The target was a RidA family protein from Pseudoalteromonas prydzensis.

Target sequence: MSGITSEETTFEKQIDDIYSTIKKILADYNVGTDAIVKEVIFTTDIEKLKAFIPTRKAHFSDKYPSSSWVEVKRLWSKSHLLEVEVVVVLP

Starting binder sequence: ERLLSISIQPYDDPDDPDPDADYVVVLRDYDEDGVIVLKQTDLLFDKNGNLLRRRERRFDANGRLIQ

A model of the two together, with the target as the first chain:
Amino acid sequence: MSGITSEETTFEKQIDDIYSTIKKILADYNVGTDAIVKEVIFTTDIEKLKAFIPTRKAHFSDKYPSSSWVEVKRLWSKSHLLEVEVVVVLP
Amino acid sequence: ERLLSISIQPYDDPDDPDPDADYVVVLRDYDEDGVIVLKQTDLLFDKNGNLLRRRERRFDANGRLIQ
């Protein structure tokens, strides 16, 4: 088995960890993901982000935010393959 | 209505170094106009996802730290 499989597992895990964390925070504010109005994703590998669209989509309901995906040469740490920022409207 | 932003990013703060902290979740609570950050909450996590500490900062209408 190759390092490609290990790197793909890490990428998918980071997606799940990020969105699970966001969802927990939203729940603390008594809102769901439908309160997210804008999202920016920075990633070192936009093709991998595209490959894991189903993993990301599983975290959302019927409503998706406006989202911009930007490929960058690197993030602050090599271990971090993506960063996510969301803007949320609270009642 | 008010705005909240949530950013999940690597932790690197030379004014408050924490060698065990891997990433930080940054929560910004904005004023009514969505312009000025009034409160920022930082949740510092180790690489295993354990919360290490919480840091809160409050700002005045000019963006100056007041606490």
């Amino acid at each position: 088995m190759s390092g490609i499989t290990s790197e793909e597992t890490t990428f998918e895990k980071q997606i799940d960890d990020i969105y699970s964390t966001i969802k927990k925070i939203l729940a603390d504010y008594n809102v769901g993901t439908d309160a997210i109005v804008k999202e920016v994703i920075f990633t070192t590998d936009i093709e991998k982000l595209k490959a894991f669209i189903p993993t990301r989509k599983a975290h959302f309901s019927d409503k998706y935010p406006s989202s911009s995906w930007v490929e960058v040469k690197r993030l602050w740490s090599k271990s971090h393959l993506l960063e996510v920022e969301v803007v949320v409207v609270l009642p | 209505e008010r705005l909240l932003s949530i950013s999940i990013q690597p932790y690197d703060d030379p004014d408050d170094p924490d060698p065990d902290a891997d990433y930080v979740v940054v929560l910004r609570d904005y004023d009514e106009d969505g312009v000025i950050v009034l409160k920022q909450t930082d949740l510092l996590f180790d690489k295993n996802g354990n919360l290490l500490r919480r840091r809160e900062r409050r700002f005045d209408a000019n963006g100056r730290l007041i606490q």

All structures and effects on binding described here were computed predictions, not measurements.

The starting binder served as the first template, the design against which a candidate was compared. Candidate 1 introduced S5T and Q9R in its first strand and D12Y in the following loop. Ser5 had grazed target Glu85, Val86 and Val87, Gln9 had brushed Glu83, and Asp12 had hydrogen-bonded to Trp76. Predicted affinity rose, and this candidate became the template. Thr5 rested against Val87, Arg9 against Glu83 and Tyr12 against Trp76, while binder Ser7 gained a hydrogen bond to Glu85. Threonine's extra methyl and strand preference may have helped, although no mutation was tested alone.

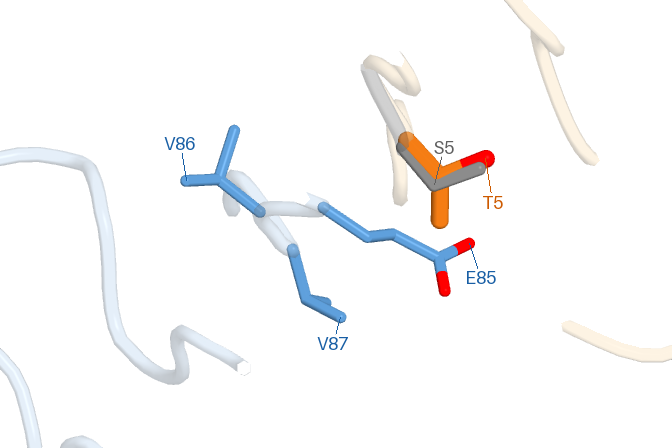
S5T beside target Glu85, Val86 and Val87, with the old side chain in gray, the new one in orange and target residues in blue. Throughout, dashed lines are the polar contacts of just the one model drawn; the text follows the consensus of the predictions, so the two can differ.

Candidate 2 combined E1S, R2E and L4P. Binder Glu1 had touched target Val89, Arg2 had bonded to the Leu90 backbone, and Leu4 had paired with the Val88 backbone while contacting Tyr29, Val88 and Leu90. The modelled interaction became much weaker. The binder shifted pose, with Ser1 and Glu2 disengaged and Pro4 bonded to the Leu90 backbone. Proline lacks an amide hydrogen and plausibly disrupted the pairing between binder and target strands.

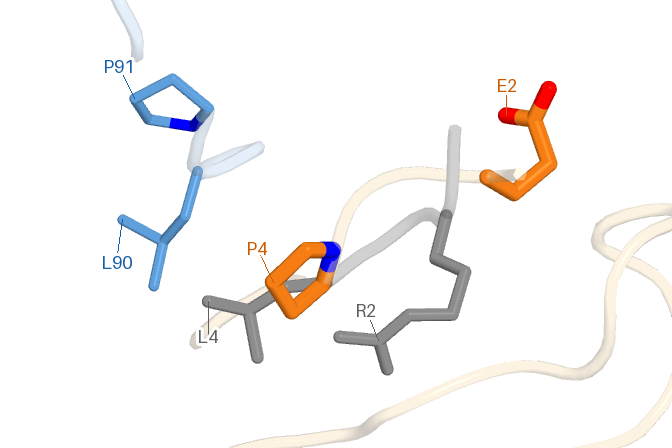
L4P and R2E near target Leu90 and Pro91, with the old binder overlaid on the new pose.

Candidate 3 carried E1Q, I6W and D29N. Binder Glu1 had touched target Val89, and Asp29, in the second strand, had hydrogen-bonded to Tyr29. Ile6 had paired with the Val86 backbone, its side chain lying against Ile22, Ile25 and Val86. This was expected to be a far weaker binder, and it could not be placed reliably on the target. Tryptophan was probably too bulky for the hydrophobic site between the target's helix and strand.

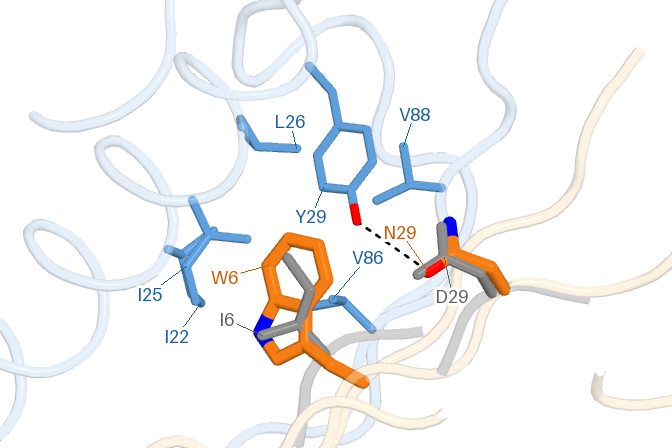
I6W and D29N with target Ile22, Ile25, Tyr29 and Val86.

In candidate 4, R9H and Y12I replaced the binder residues lying against target Glu83 and Trp76, respectively. Predicted affinity was essentially unchanged, and the template was kept. His9 and Ile12 retained those partners, suggesting that neither arginine's full charge nor tyrosine's ring was essential.

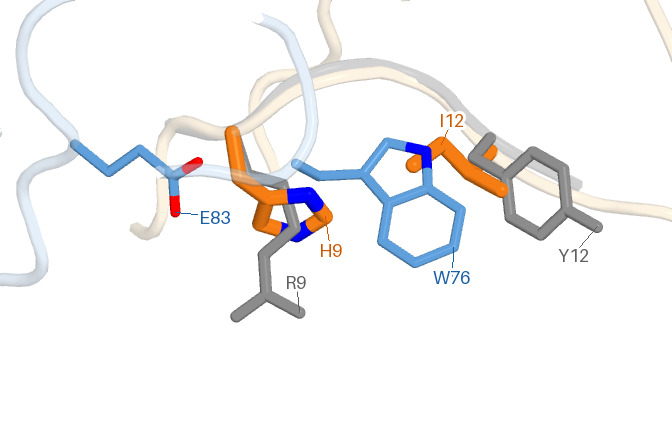
R9H and Y12I beside target Glu83 and Trp76.

Candidate 5 paired L4F with I6V. Binder Leu4 had contacted target Tyr29, Val88 and Leu90, and Ile6 had contacted Ile22, Ile25 and Val86. The pair was computed to be unfavorable. Both backbone bonds survived and Phe4 kept the same partners, but Val6 no longer reached Ile22, and binder Asp29 stopped leaning on target Tyr29. Valine may have underfilled its site, or the phenyl ring may have fitted less well than leucine.

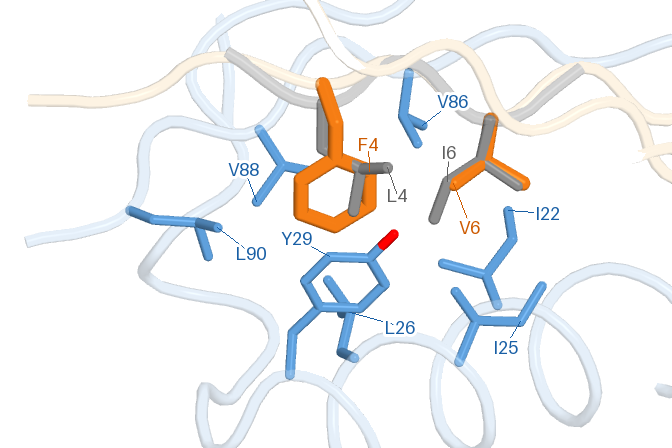
L4F and I6V among target Ile22, Ile25, Tyr29, Val86, Val88 and Leu90.

Candidate 6 altered the binder's second strand with Y23L and V26I. Tyr23 had only skimmed target His80, and Val26 had made no lasting contact. The modelled interaction grew stronger, and both mutations entered the template. Leu23 settled against His80, perhaps fitting there more easily than the rigid aromatic ring. Ile26 stayed off the interface, so any contribution from it was probably indirect.

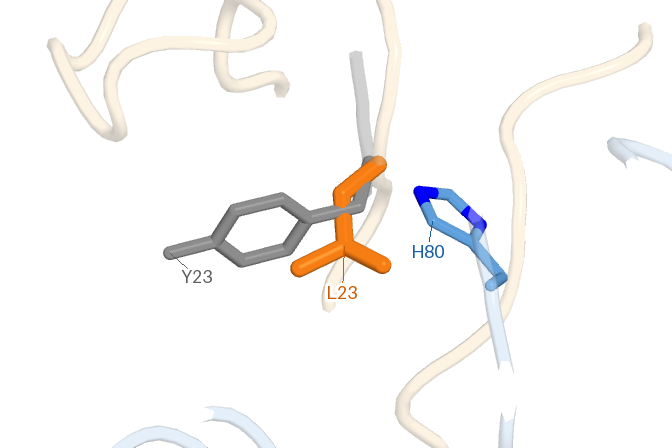
Y23L beside target His80.

Candidate 7 combined I6L with the reversion L23Y. Binder Ile6 had lain against target Ile22, Ile25 and Val86, and Leu23 against His80. Predicted affinity fell sharply. Leu6 kept isoleucine's partners and backbone bond, whereas Tyr23 only grazed Thr21 and His80. The loss exceeded the preceding gain, hinting that position 6 also mattered, possibly because isoleucine's branching near the backbone better suited both the strand and the site.

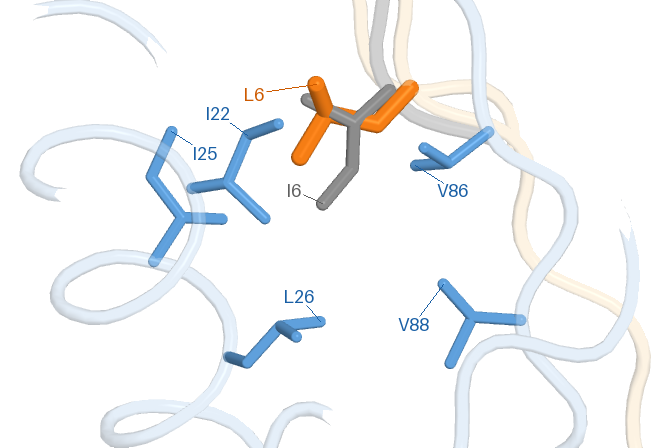
I6L with target Ile22, Ile25, Leu26, Val86 and Val88.

Candidate 8 made E1S and D29E, where binder Glu1 had touched target Val89 and Asp29 had hydrogen-bonded to Tyr29. It was expected to be a stronger binder and became the template. Ser1 only brushed Val89, Leu90 and Pro91, while Glu29 both bonded to Tyr29 and rested against it. The longer acidic side chain may have reached the tyrosine more comfortably, although removing the terminal glutamate could also have contributed.

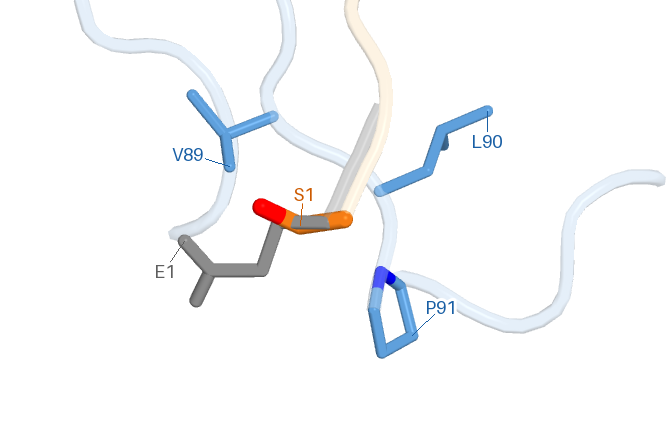
E1S near target Val89, Leu90 and Pro91.

Candidate 9 introduced R2P and R9E. Binder Arg2 had bonded to the backbone of target Leu90, and Arg9 had lain against Glu83. The combination was computed to be strongly unfavorable. Pro2 kept the backbone bond and leaned on Leu90, but Glu9 lost contact with the target, and binder Ile8 lost Thr21. Repulsion between Glu9 and target Glu83 was a plausible cause, alongside the removal of positive charge at position 2.

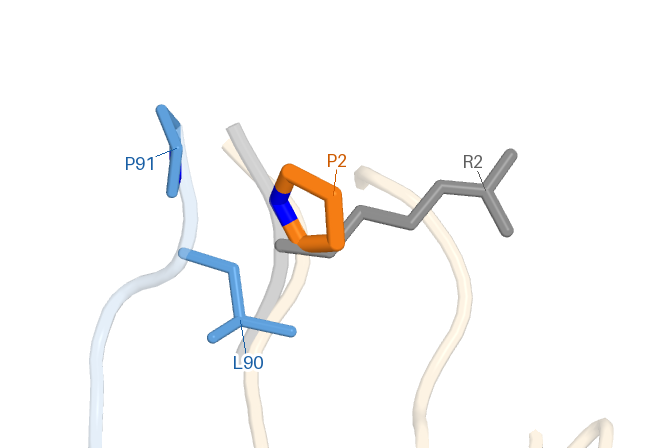
R2P beside target Leu90 and Pro91.

In candidate 10, L51F and F59Y changed a binder loop and the fourth strand, at positions that had not engaged the target. The modelled interaction stayed about as strong, and neither mutation was adopted. Both new residues remained off the interface, consistent with their small effect.

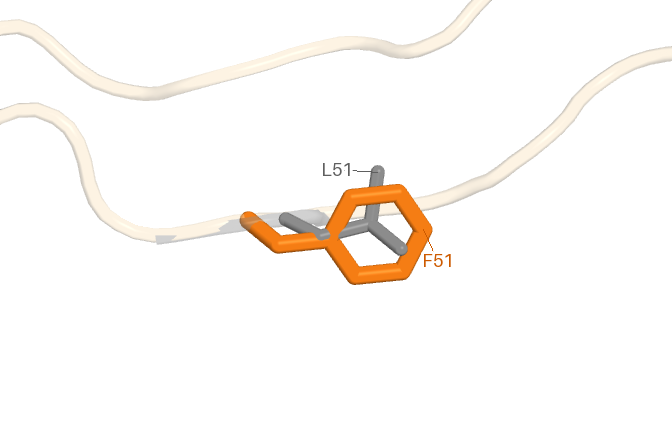
L51F, with no target residue close enough to be drawn.

Candidate 11 carried S7A, A21V and N62Q. Binder Ser7 had hydrogen-bonded to target Glu85, while the loop residues Ala21 and Asn62 had no stable partners on the target. Predicted affinity held level, leaving the template in place. Ala7 touched Glu85 without a hydrogen bond, and Val21 and Gln62 stayed disengaged. The serine hydroxyl therefore appeared dispensable.

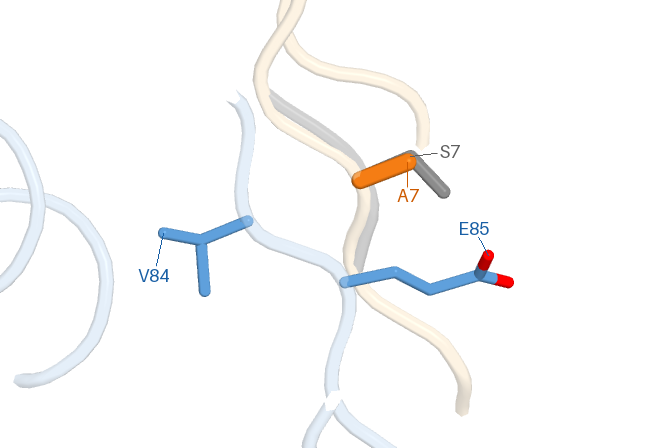
S7A beside target Val84 and Glu85.

Candidate 12 combined R2A, D22E and E29I. Binder Arg2 had bonded to the backbone of target Leu90, Asp22 to His80, and Glu29 to Tyr29. The modelled interaction weakened greatly. Ala2 kept the backbone bond and Glu22 bonded to both Ser79 and His80, but Ile29 touched Tyr29 with no group able to accept its hydroxyl's hydrogen. Losing that bond or the arginine may have outweighed the added contacts at position 22.

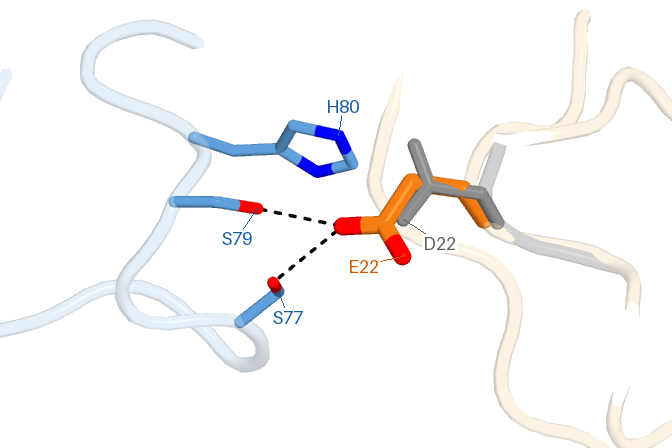
D22E with target Ser77, Ser79 and His80.

Candidate 13 paired S7A with E56V, replacing the serine bonded to target Glu85 and a fourth-strand glutamate outside the interface. The pair was computed to be roughly neutral and was not retained. Ala7 again rested against Glu85 and Val56 found no partner, supporting the view that a methyl group sufficed at position 7.

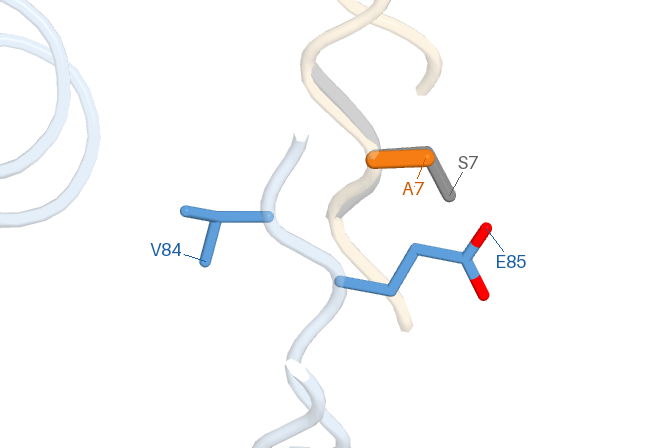
S7A next to target Val84 and Glu85.

Candidate 14 made R2L and T5W, where binder Arg2 had bonded to the backbone of target Leu90 and Thr5 had touched Val87. A much weaker binder was expected. Leu2 preserved the backbone bond, but Trp5 lay against Glu85 instead of Val87. Binder Ser7 lost its bond to Glu85, which formed a salt bridge with binder Arg9. The large indole may have crowded this face of the strand, although its effect could not be separated from the loss of Arg2.

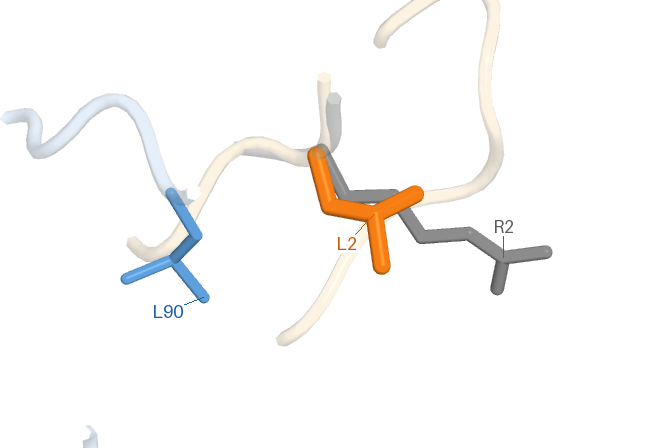
R2L beside target Leu90.

Candidate 15 introduced R2G and I8K. Binder Arg2 had paired with the backbone of target Leu90, and Ile8 with that of Val84, its side chain nestling against helix residues Ile18, Thr21 and Ile22. Predicted affinity fell steeply. Gly2 kept its bond, but Lys8 lost the strand pairing and only grazed Ile18 and Glu83, while binder Tyr12 left Trp76. A charged side chain was probably ill suited to this largely hydrophobic site.

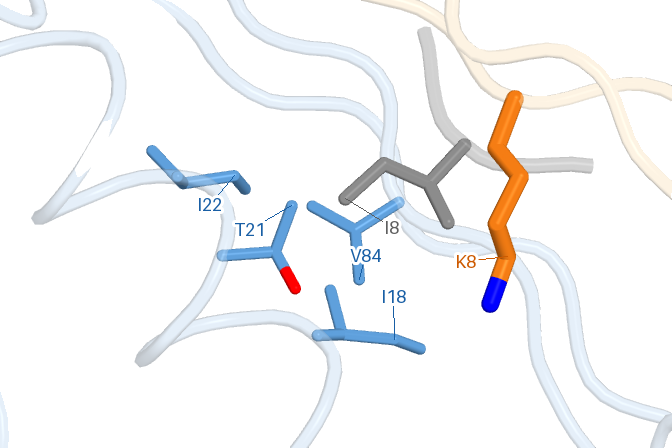
I8K among target Ile18, Thr21, Ile22 and Val84.

Candidate 16 combined S7G and L27A. Binder Ser7 had bonded to target Glu85, and Leu27 had rested on Ile25. The modelled interaction became weaker. Ala27 still touched Ile25, but Gly7 scarcely reached Glu85, and binder Leu3, Thr5 and Ile8 lost contact with Val89, Val87 and Ile18, respectively. Glycine's flexibility may have loosened the strand, and alanine offered the helix less hydrophobic surface.

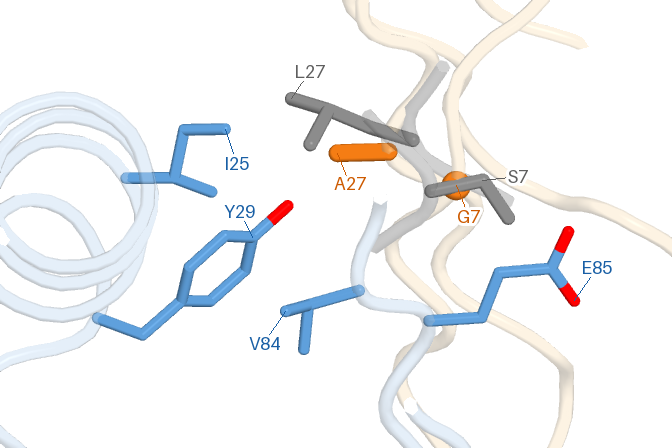
L27A and S7G with target Ile25, Tyr29, Val84 and Glu85.

Candidate 8 was the best design overall, carrying E1S, S5T, Q9R, D12Y, Y23L, V26I and D29E. Its interface was modelled with confidence, and its predicted affinity was far above that of the starting binder.

Final binder sequence: SRLLTISIRPYYDPDDPDPDADLVVILREYDEDGVIVLKQTDLLFDKNGNLLRRRERRFDANGRLIQ

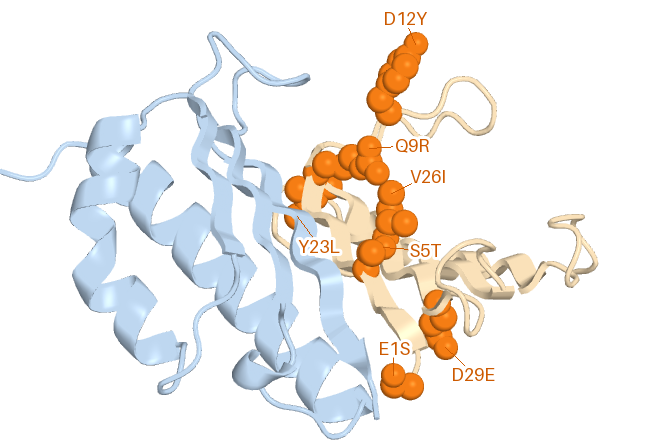
The final complex, with the target in pale blue, the binder in pale orange and side chains that differ from the start as orange spheres.

Overall, the predictions favored a binder strand paired through positions 2, 4, 6 and 8 with the backbone of target Leu90, Val88, Val86 and Val84. Medium-sized aliphatic side chains filled the adjoining hydrophobic surface: Leu4 against target Tyr29, Val88 and Leu90, Ile6 against Ile22, Ile25 and Val86, and Ile8 against Ile18, Thr21 and Ile22. Every candidate that replaced one of these, or Arg2, fared worse, though always with other mutations present, and the contacts did not explain the apparent preference for Arg2.

Elsewhere on the binder, the predictions favored threonine at position 5, serine or alanine at 7, arginine or histidine at 9, and tyrosine or isoleucine at 12. The preferred second strand offered Asp22 and Leu23 to target His80, Leu27 to Ile25, and Glu29 to the Tyr29 hydroxyl. They argued against proline or glycine in the middle of the pairing strand, tryptophan at binder position 5 or 6, a charge at 8, and an acidic residue facing target Glu83.